User: My target is an SRPBCC family protein from Alphaproteobacteria: MSVQISVTEYIDAPAARVFDTAASIDARTLIQKHGPLPAILDVDGHDAPWSTIGEVRRHKLSDKSSVREELIGFTPEKTFAYRLTEFTGLFAPLVAEARADWHFTQRASGRTRIDWTYVFTPAGALAEPFLWFIVKLFWPGYLKSALARVKEKAEQDEAPSSAARQENDI

The starting minibinder is: QPPYYYTEEEYERYLRRGLEEARRNPEAAAALVGGAEGEDADSELAFQIYLRYINEVNERYRRQQ

In silico complex, binder last:
């Protein structure tokens, strides 16, 4: 049936700030190449946070594939969710659709916990084992690296880590 | 309008029930947290209840297709 994966991150910022950061971050910054998994190179209409359930965007990826993304849930400071369909490239024979949820909870000391969950529906029974291996092997790192970028951006209001980026001057 | 999406109130109610069940069945709760301890166990328990809830939501969505 479905292949599910979740990752968790703790961010030292209020839920309102973390949510706004995650919902507004440029997808091309957020999703970068990870192992065999592609980066987002272009997003049609992704200039601002999503505002209306049913709104659709298209992602073009570094492996020349694409996917359609539809906003299916949006509760400020709490959650947003989207549905991915019309995969092309290597995922087309593997995935009929996916759903993803970002869930934000404010925990002890004003920290925010993000839980980011993907649920993939395989294209069919023959696709399921291949999809299962790809997701279990690579998706956690793909999402964790993206959450690290959200964490860094959300925490920059306090400006404690700007020196850590000077290594990129080489 | 069919809800593919859960509400905060629905989730909070489900979470509260799940935490109460965990207090009544500590052996089942320990299985859910998988060896986590302290505050990490509390967070992991809450997350496992959330996952159970979202799996039920996704199953409901799948049946509507």
């Amino acid at each position: 049936m479905s292949v599910q994966i979740s990752v968790t991150e703790y961010i030292d910022a209020p839920a309102a700030r973390v949510f706004d950061t995650a919902a507004s971050i440029d997808a091309r910054t957020l999703i970068q190449k990870h192992g065999p998994l592609p980066a987002i190179l272009d997003v049609d209409g992704h200039d601002a946070p999503w505002s209306t359930i049913g709104e659709v965007r298209r992602h073009k990826l570094s492996d020349k594939s694409s996917v359609r993304e539809e906003l299916i849930g949006f509760t400020p400071e709490k959650t947003f969710a989207y549905r991915l369909t019309e995969f092309t490239g290597l995922f087309a024979p593997l995935v009929a659709e996916a759903r993803a949820d970002w869930h934000f909870t404010q925990r002890a000391s004003g920290r925010t916990r993000i839980d980011w969950t993907y649920v993939f529906t395989p294209a069919g029974a023959l696709a399921e084992p291949f999809l299962w291996f790809i997701v279990k092997l690579f998706w956690p790192g793909y999402l964790k690296s993206a959450l690290a970028r959200v964490k860094e951006k959300a925490e920059q209001d306090e400006a404690p880590s700007s020196a850590a980026r000077q290594e990129n001057d080489i | 309008q069919p809800p593919y999406y859960y509400t905060e109130e629905e989730y909070e109610r489900y979470l509260r029930r799940g935490l109460e069940e965990a207090r009544r069945n500590p052996e089942a709760a320990a299985a859910l947290v998988g060896g986590a301890e302290g505050e990490d166990a509390d967070s992991e328990l809450a997350f496992q209840i959330y996952l159970r809830y979202i799996n039920e939501v996704n199953e409901r969505y799948r049946r509507q297709q």

Where does it sit?

Advisor: It lies across the target's strands. From binder helix 3, F47 rests against target R113 and D115, Y50 meets target H103, and N58 hydrogen-bonds to target R99. Binder loop residue Y5 leans on target I72. Every structure and binding effect here is computed, not measured.

Each round compares a variant of the binder with the reference, the best design so far.

User: What does E44L do?

Advisor: E44, in helix 3, grazes target R113. With leucine, computed binding goes down. No reliable pose emerges, but losing a negative charge near that arginine is a plausible cost.

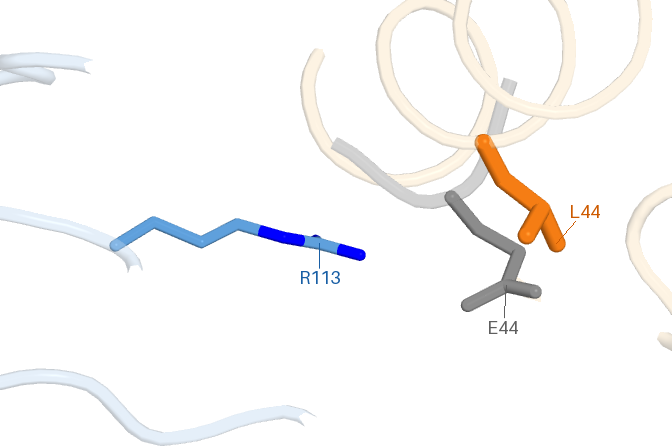
E44L is overlaid on the reference pose beside target R113, with the old side chain gray, the new one orange and the target blue. In every panel, a dashed line is a polar contact in that particular model; the text follows the consensus of the predictions, so the two can differ.

User: And Y6E?

Advisor: Loop residue Y6 lightly contacts target T79. Predicted binding is about the same, so the reference stays. E6 finds no lasting partner, while the pose shifts and binder Y4 meets target A81 and D101, hydrogen-bonding to the latter. These new contacts bring no net advantage.

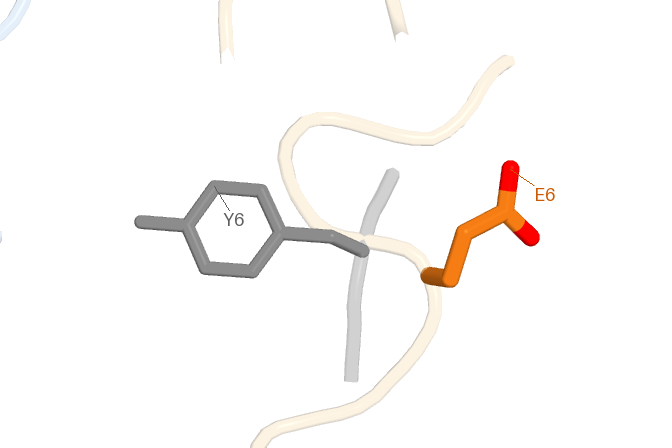
Y6E is shown with the old binder laid onto the new pose.

User: What about Y61H?

Advisor: Y61, in helix 3, has no consistent target contact. The variant comes out level in the prediction and is not kept. Its placement is uncertain, though the tyrosine may have little to lose in this design.

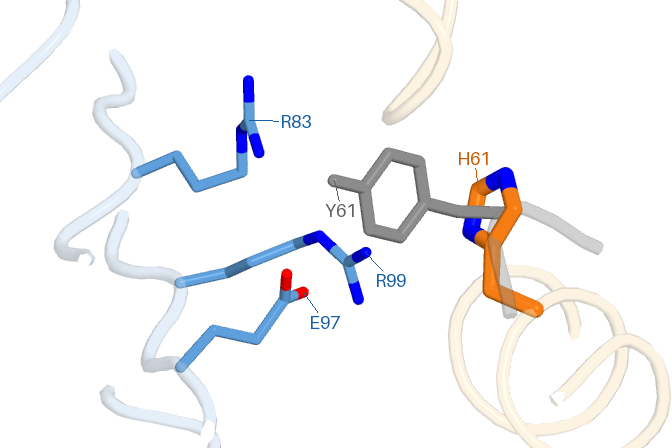
Y61H appears with target R83, E97 and R99.

User: How does V57D fare?

Advisor: V57, also in helix 3, lacks a steady target partner. Aspartate underperforms in silico, and no dependable pose explains why. It is a poor helix former, so it may unsettle the binder itself.

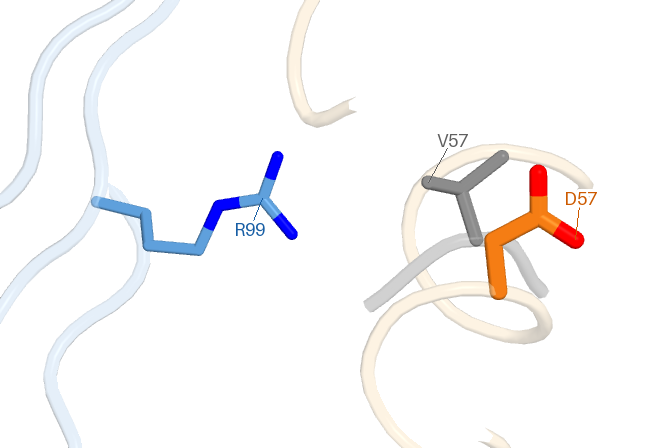
V57D is overlaid on the reference pose near target R99.

User: What if E44W and F47R come together?

Advisor: E44 brushes target R113, and F47 lies against target R113 and D115. The pair is predicted to diminish binding and cannot be placed with confidence. Removing an acid and adding a positive charge near target R113 could both hurt, but this round cannot separate them.

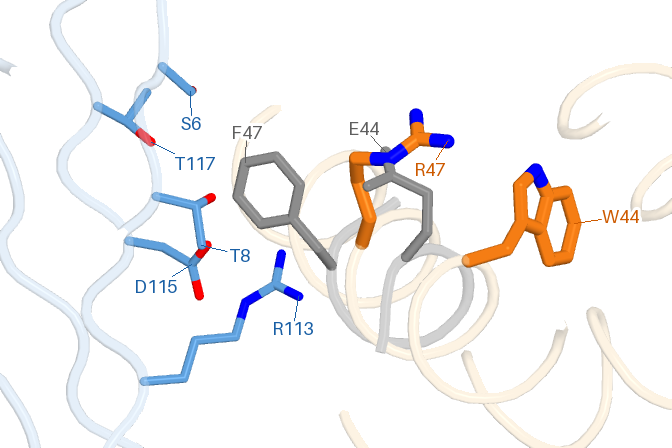
E44W and F47R are overlaid on the reference pose with target S6, T8, R113, D115 and T117.

User: And S43L?

Advisor: S43, in helix 3, just reaches target R113. Computed binding hardly changes, so serine stays. The pose is unresolved, and nothing suggests that a larger, greasy side chain helps here.

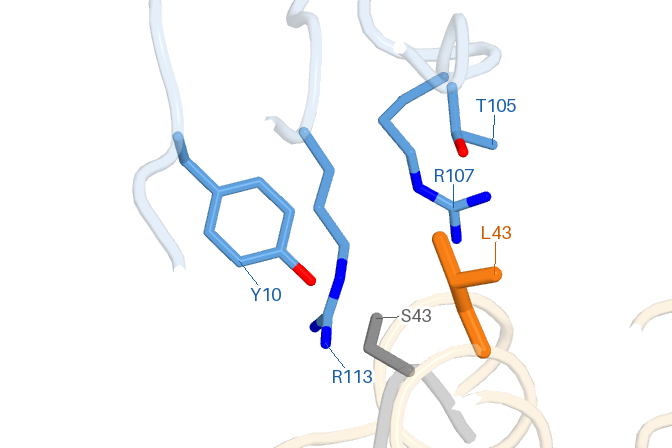
S43L appears with target Y10, T105, R107 and R113.

User: What happens with Y4W plus Y6T?

Advisor: In the binder's loop, Y4 skims target R99 and Y6 skims target T79. The variant roughly matches the reference in silico and is set aside. It has no trustworthy pose, and the substitutions could be individually neutral or cancel out.

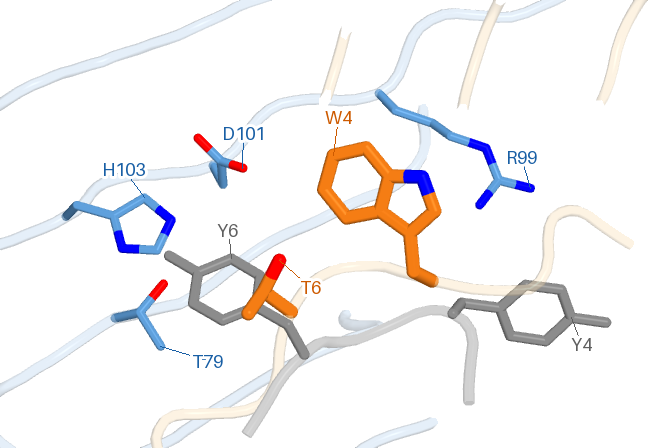
Y4W and Y6T appear with target T79, R99, D101 and H103.

User: How about E44Y?

Advisor: This again replaces the glutamate at the edge of target R113. The variant is predicted to bind worse, with no clear placement. Since aliphatic and aromatic replacements both lose ground, the missing charge is the likeliest common cause.

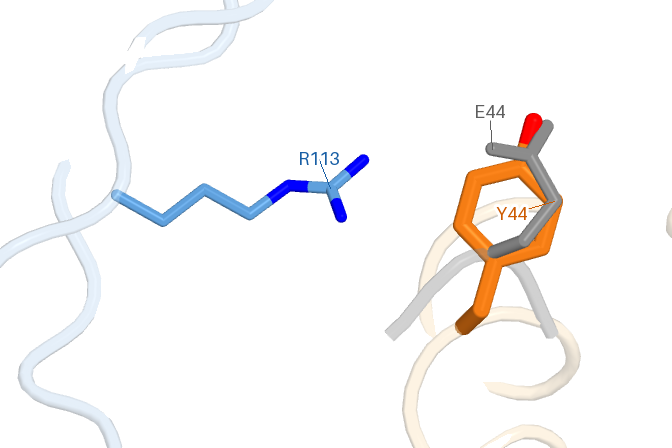
E44Y is overlaid on the reference pose beside target R113.

User: And F47D?

Advisor: The F47 ring covers part of target R113 and D115. Aspartate comes out behind in the prediction, without a settled pose. An acid might attract the arginine, but it gives up the ring's broad surface and may repel target D115.

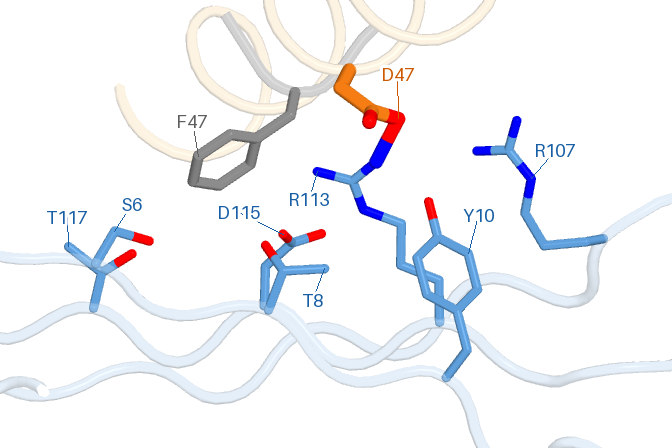
F47D appears with target S6, T8, Y10, R107, R113, D115 and T117.

User: What does Q64L do?

Advisor: Q64, at the end of helix 3, makes no sustained target contact. Predicted binding holds steady, and glutamine stays. The variant's position is uncertain, but this residue probably lies outside the interface.

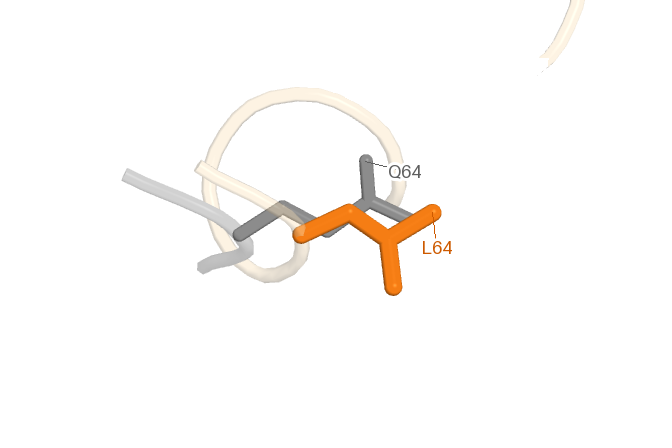
Q64L is overlaid on the reference pose.

User: And Y11R?

Advisor: Y11, in helix 1, has a glancing contact with target H103. The prediction is about even, so the starting design remains the reference. R11 touches and hydrogen-bonds to target T79. Binder Y4 gains a hydrogen bond to target E70 and contact with target I72, while binder Y5 reaches target I53. The cost of stripping water from polar groups may offset these additions.

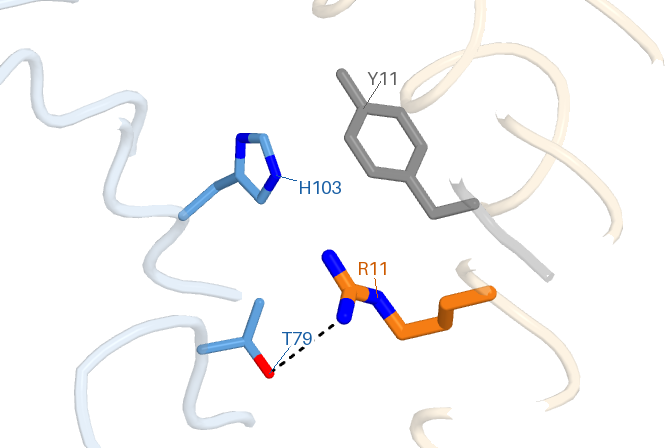
Y11R appears with target T79 and H103.

User: What about Y6L?

Advisor: Y6 has only its faint contact with target T79. Leucine is predicted to boost binding, and this variant becomes the reference. L6 merely brushes target T75, so the contacts do not explain the gain. A compact hydrophobic residue may suit the loop, since neither glutamate nor threonine, the latter alongside Y4W, brings a benefit.

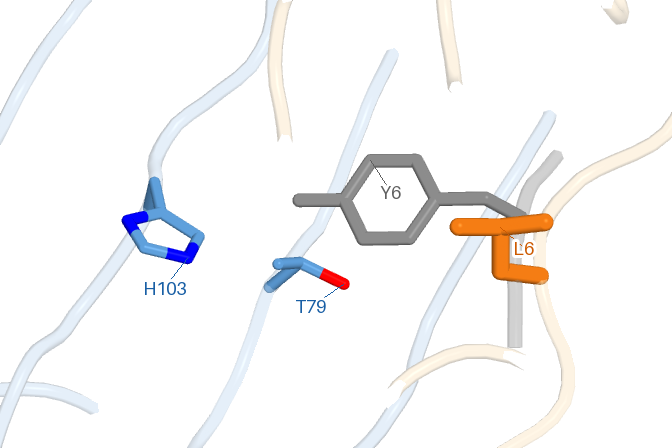
Y6L appears with target T79 and H103.

User: How does L51M fare?

Advisor: In the new reference, L51 of helix 3 sits against target T117. Computed binding goes down sharply, and the variant has no reliable pose. Methionine is also hydrophobic, but longer and more flexible, so leucine's branched shape may be what fits here.

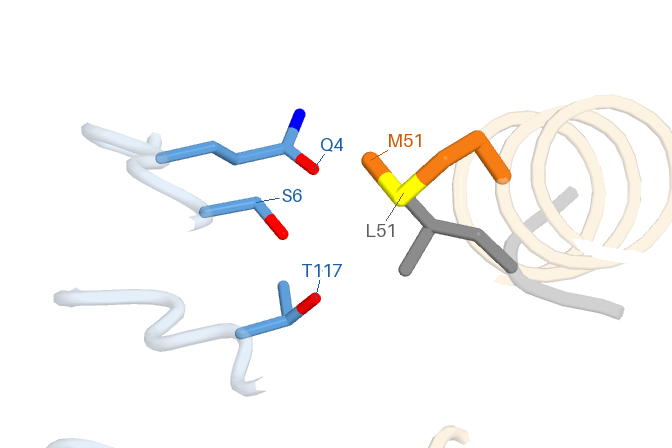
L51M appears with target Q4, S6 and T117.

User: What about E8R with A46R?

Advisor: E8, in helix 1, grazes target T75, and A46, in helix 3, grazes target H103. The pair outperforms the reference in silico, and both are carried forward. R46 lightly meets target H103 and T105, and binder S43 gains a hydrogen bond to target R107. R8 lands near target K78, a potentially repulsive pairing. The new hydrogen bond may contribute, but neither substitution can be credited alone.

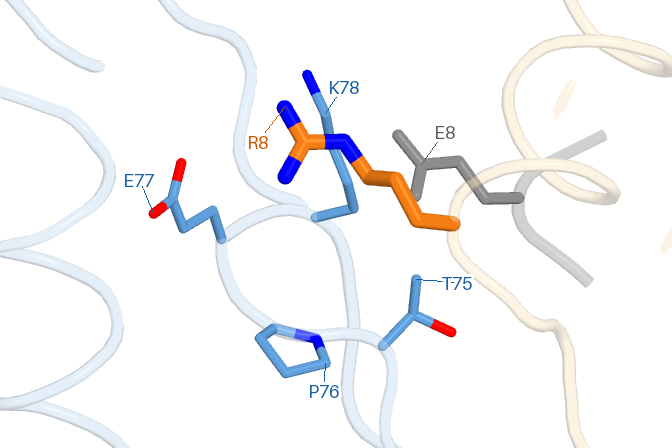
E8R appears with target T75, P76, E77 and K78.

User: And R23E?

Advisor: R23, in helix 1, has no stable contact with the target. Glutamate comes out ahead in the prediction and joins the reference. E23 has no steady partner either, but contacts change elsewhere: binder R8, S43 and I54 settle against target T75, T105 and R99, respectively. Binder R8 no longer crowds target K78, although binder E12 loses its salt bridge to that lysine and binder P3 leaves target I72. The effect seems indirect, perhaps a change in charge balance that adjusts how the helices sit.

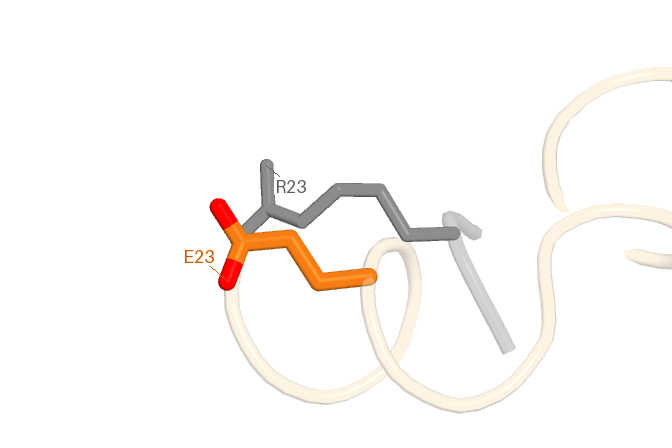
R23E is shown with no target residue close enough to draw.

User: What does F47Y do?

Advisor: F47 now rests against target H103 and D115. The tyrosine variant is predicted to bind far worse and cannot be reliably placed. Its extra hydroxyl may be crowded or buried without a partner. Together with aspartate, and arginine in its paired round, this suggests a need for a nonpolar side chain.

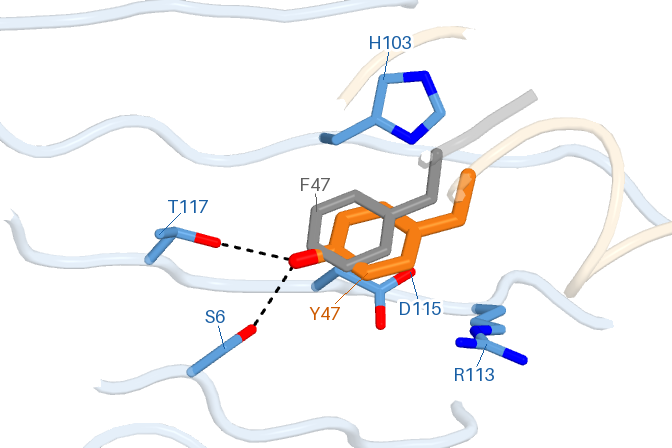
F47Y appears with target S6, H103, R113, D115 and T117.

User: How about Y5R with E44R?

Advisor: Y5 lies against target I53 and I72 and hydrogen-bonds to target E70, while E44 now forms a salt bridge with target R113. The pair underperforms badly in silico, leaving no convincing pose. R5 probably suits the hydrophobic patch poorly, and R44 would turn attraction into repulsion, but their shares of the loss are unknown.

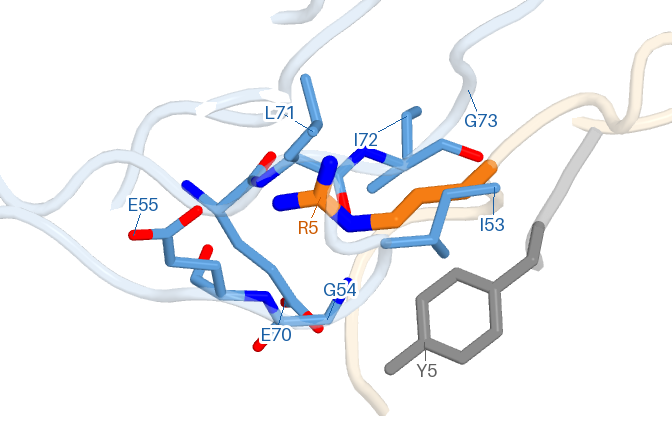
Y5R is overlaid on the reference pose with target I53, G54, E55, E70, L71, I72 and G73.

User: And R62L?

Advisor: R62, in helix 3, touches target E97 and T121, making a salt bridge with the first and a hydrogen bond with the second. Computed binding goes up with leucine, which is kept. L62 retains contact with target E97 without either polar bond, and binder N58 gains a hydrogen bond to target R83. Exposed salt bridges often contribute little, and leucine may let this end of the helix seat better.

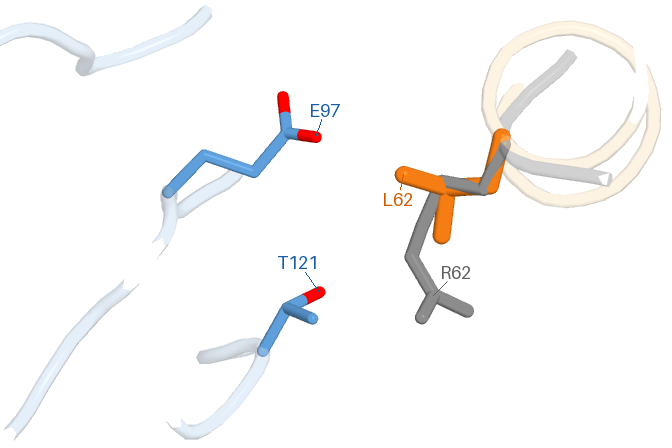
R62L appears with target E97 and T121.

User: What happens with E39R?

Advisor: E39, early in helix 3, nestles against target R107 and A108, forming a salt bridge with the arginine and a hydrogen bond to the alanine's backbone. The substitution is predicted to diminish binding greatly and is dropped. No firm pose results, but reversing the charge probably breaks this anchor and repels target R107.

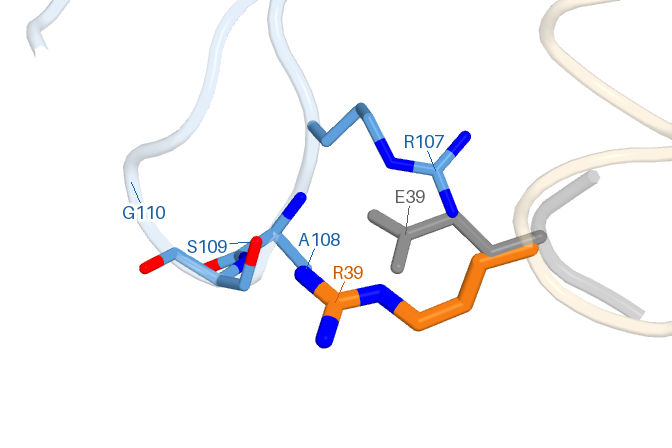
E39R is overlaid on the reference pose with target R107, A108, S109 and G110.

User: Which design is best overall?

Advisor: The one carrying Y6L, E8R, R23E, A46R and R62L is predicted to bind far better than the start, with a confidently modelled interface.

Its sequence is: QPPYYLTREEYERYLRRGLEEAERNPEAAAALVGGAEGEDADSELRFQIYLRYINEVNERYLRQQ

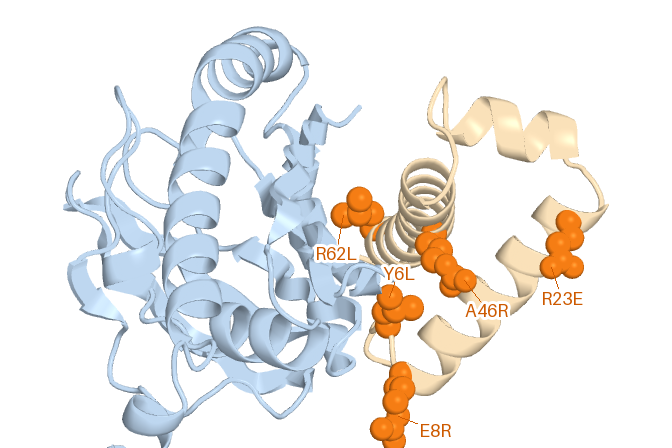
The final complex shows the target in pale blue and the binder in pale orange, with side chains that differ from the start as orange spheres.

User: What does this target want from a binder?

Advisor: The predictions favor a helix lying across the strands with acids at its start. Binder E39 and D40 pair with target R107, and E44 with target R113, while the small, polar S43 also hydrogen-bonds to target R107. In the middle, they favor closely fitting nonpolar side chains: F47 against target H103 and D115, and L51 against target T117.

Hydrogen bonds extend the modelled interface, from binder Y50 to target T79 and D101, N55 to target Q4 and R99, N58 to target R83, Y61 to target E97, and Y11 to target H103. Their importance is less certain, since Y11 and Y61 tolerate substitution in the starting design and the others are untested.

In the binder's loop, Y5 offers a ring to target I53 and I72 and a hydrogen bond to target E70, while L6 pairs backbone to backbone with target I72. The predictions also favor leucine at binder position 62, glutamate at 23, and arginines at 8 and 46 taken together.

They disfavor removing the charge of binder E44, reversing that of E39, or placing aspartate at 57. Even the conservative-looking F47Y and L51M carry large predicted costs.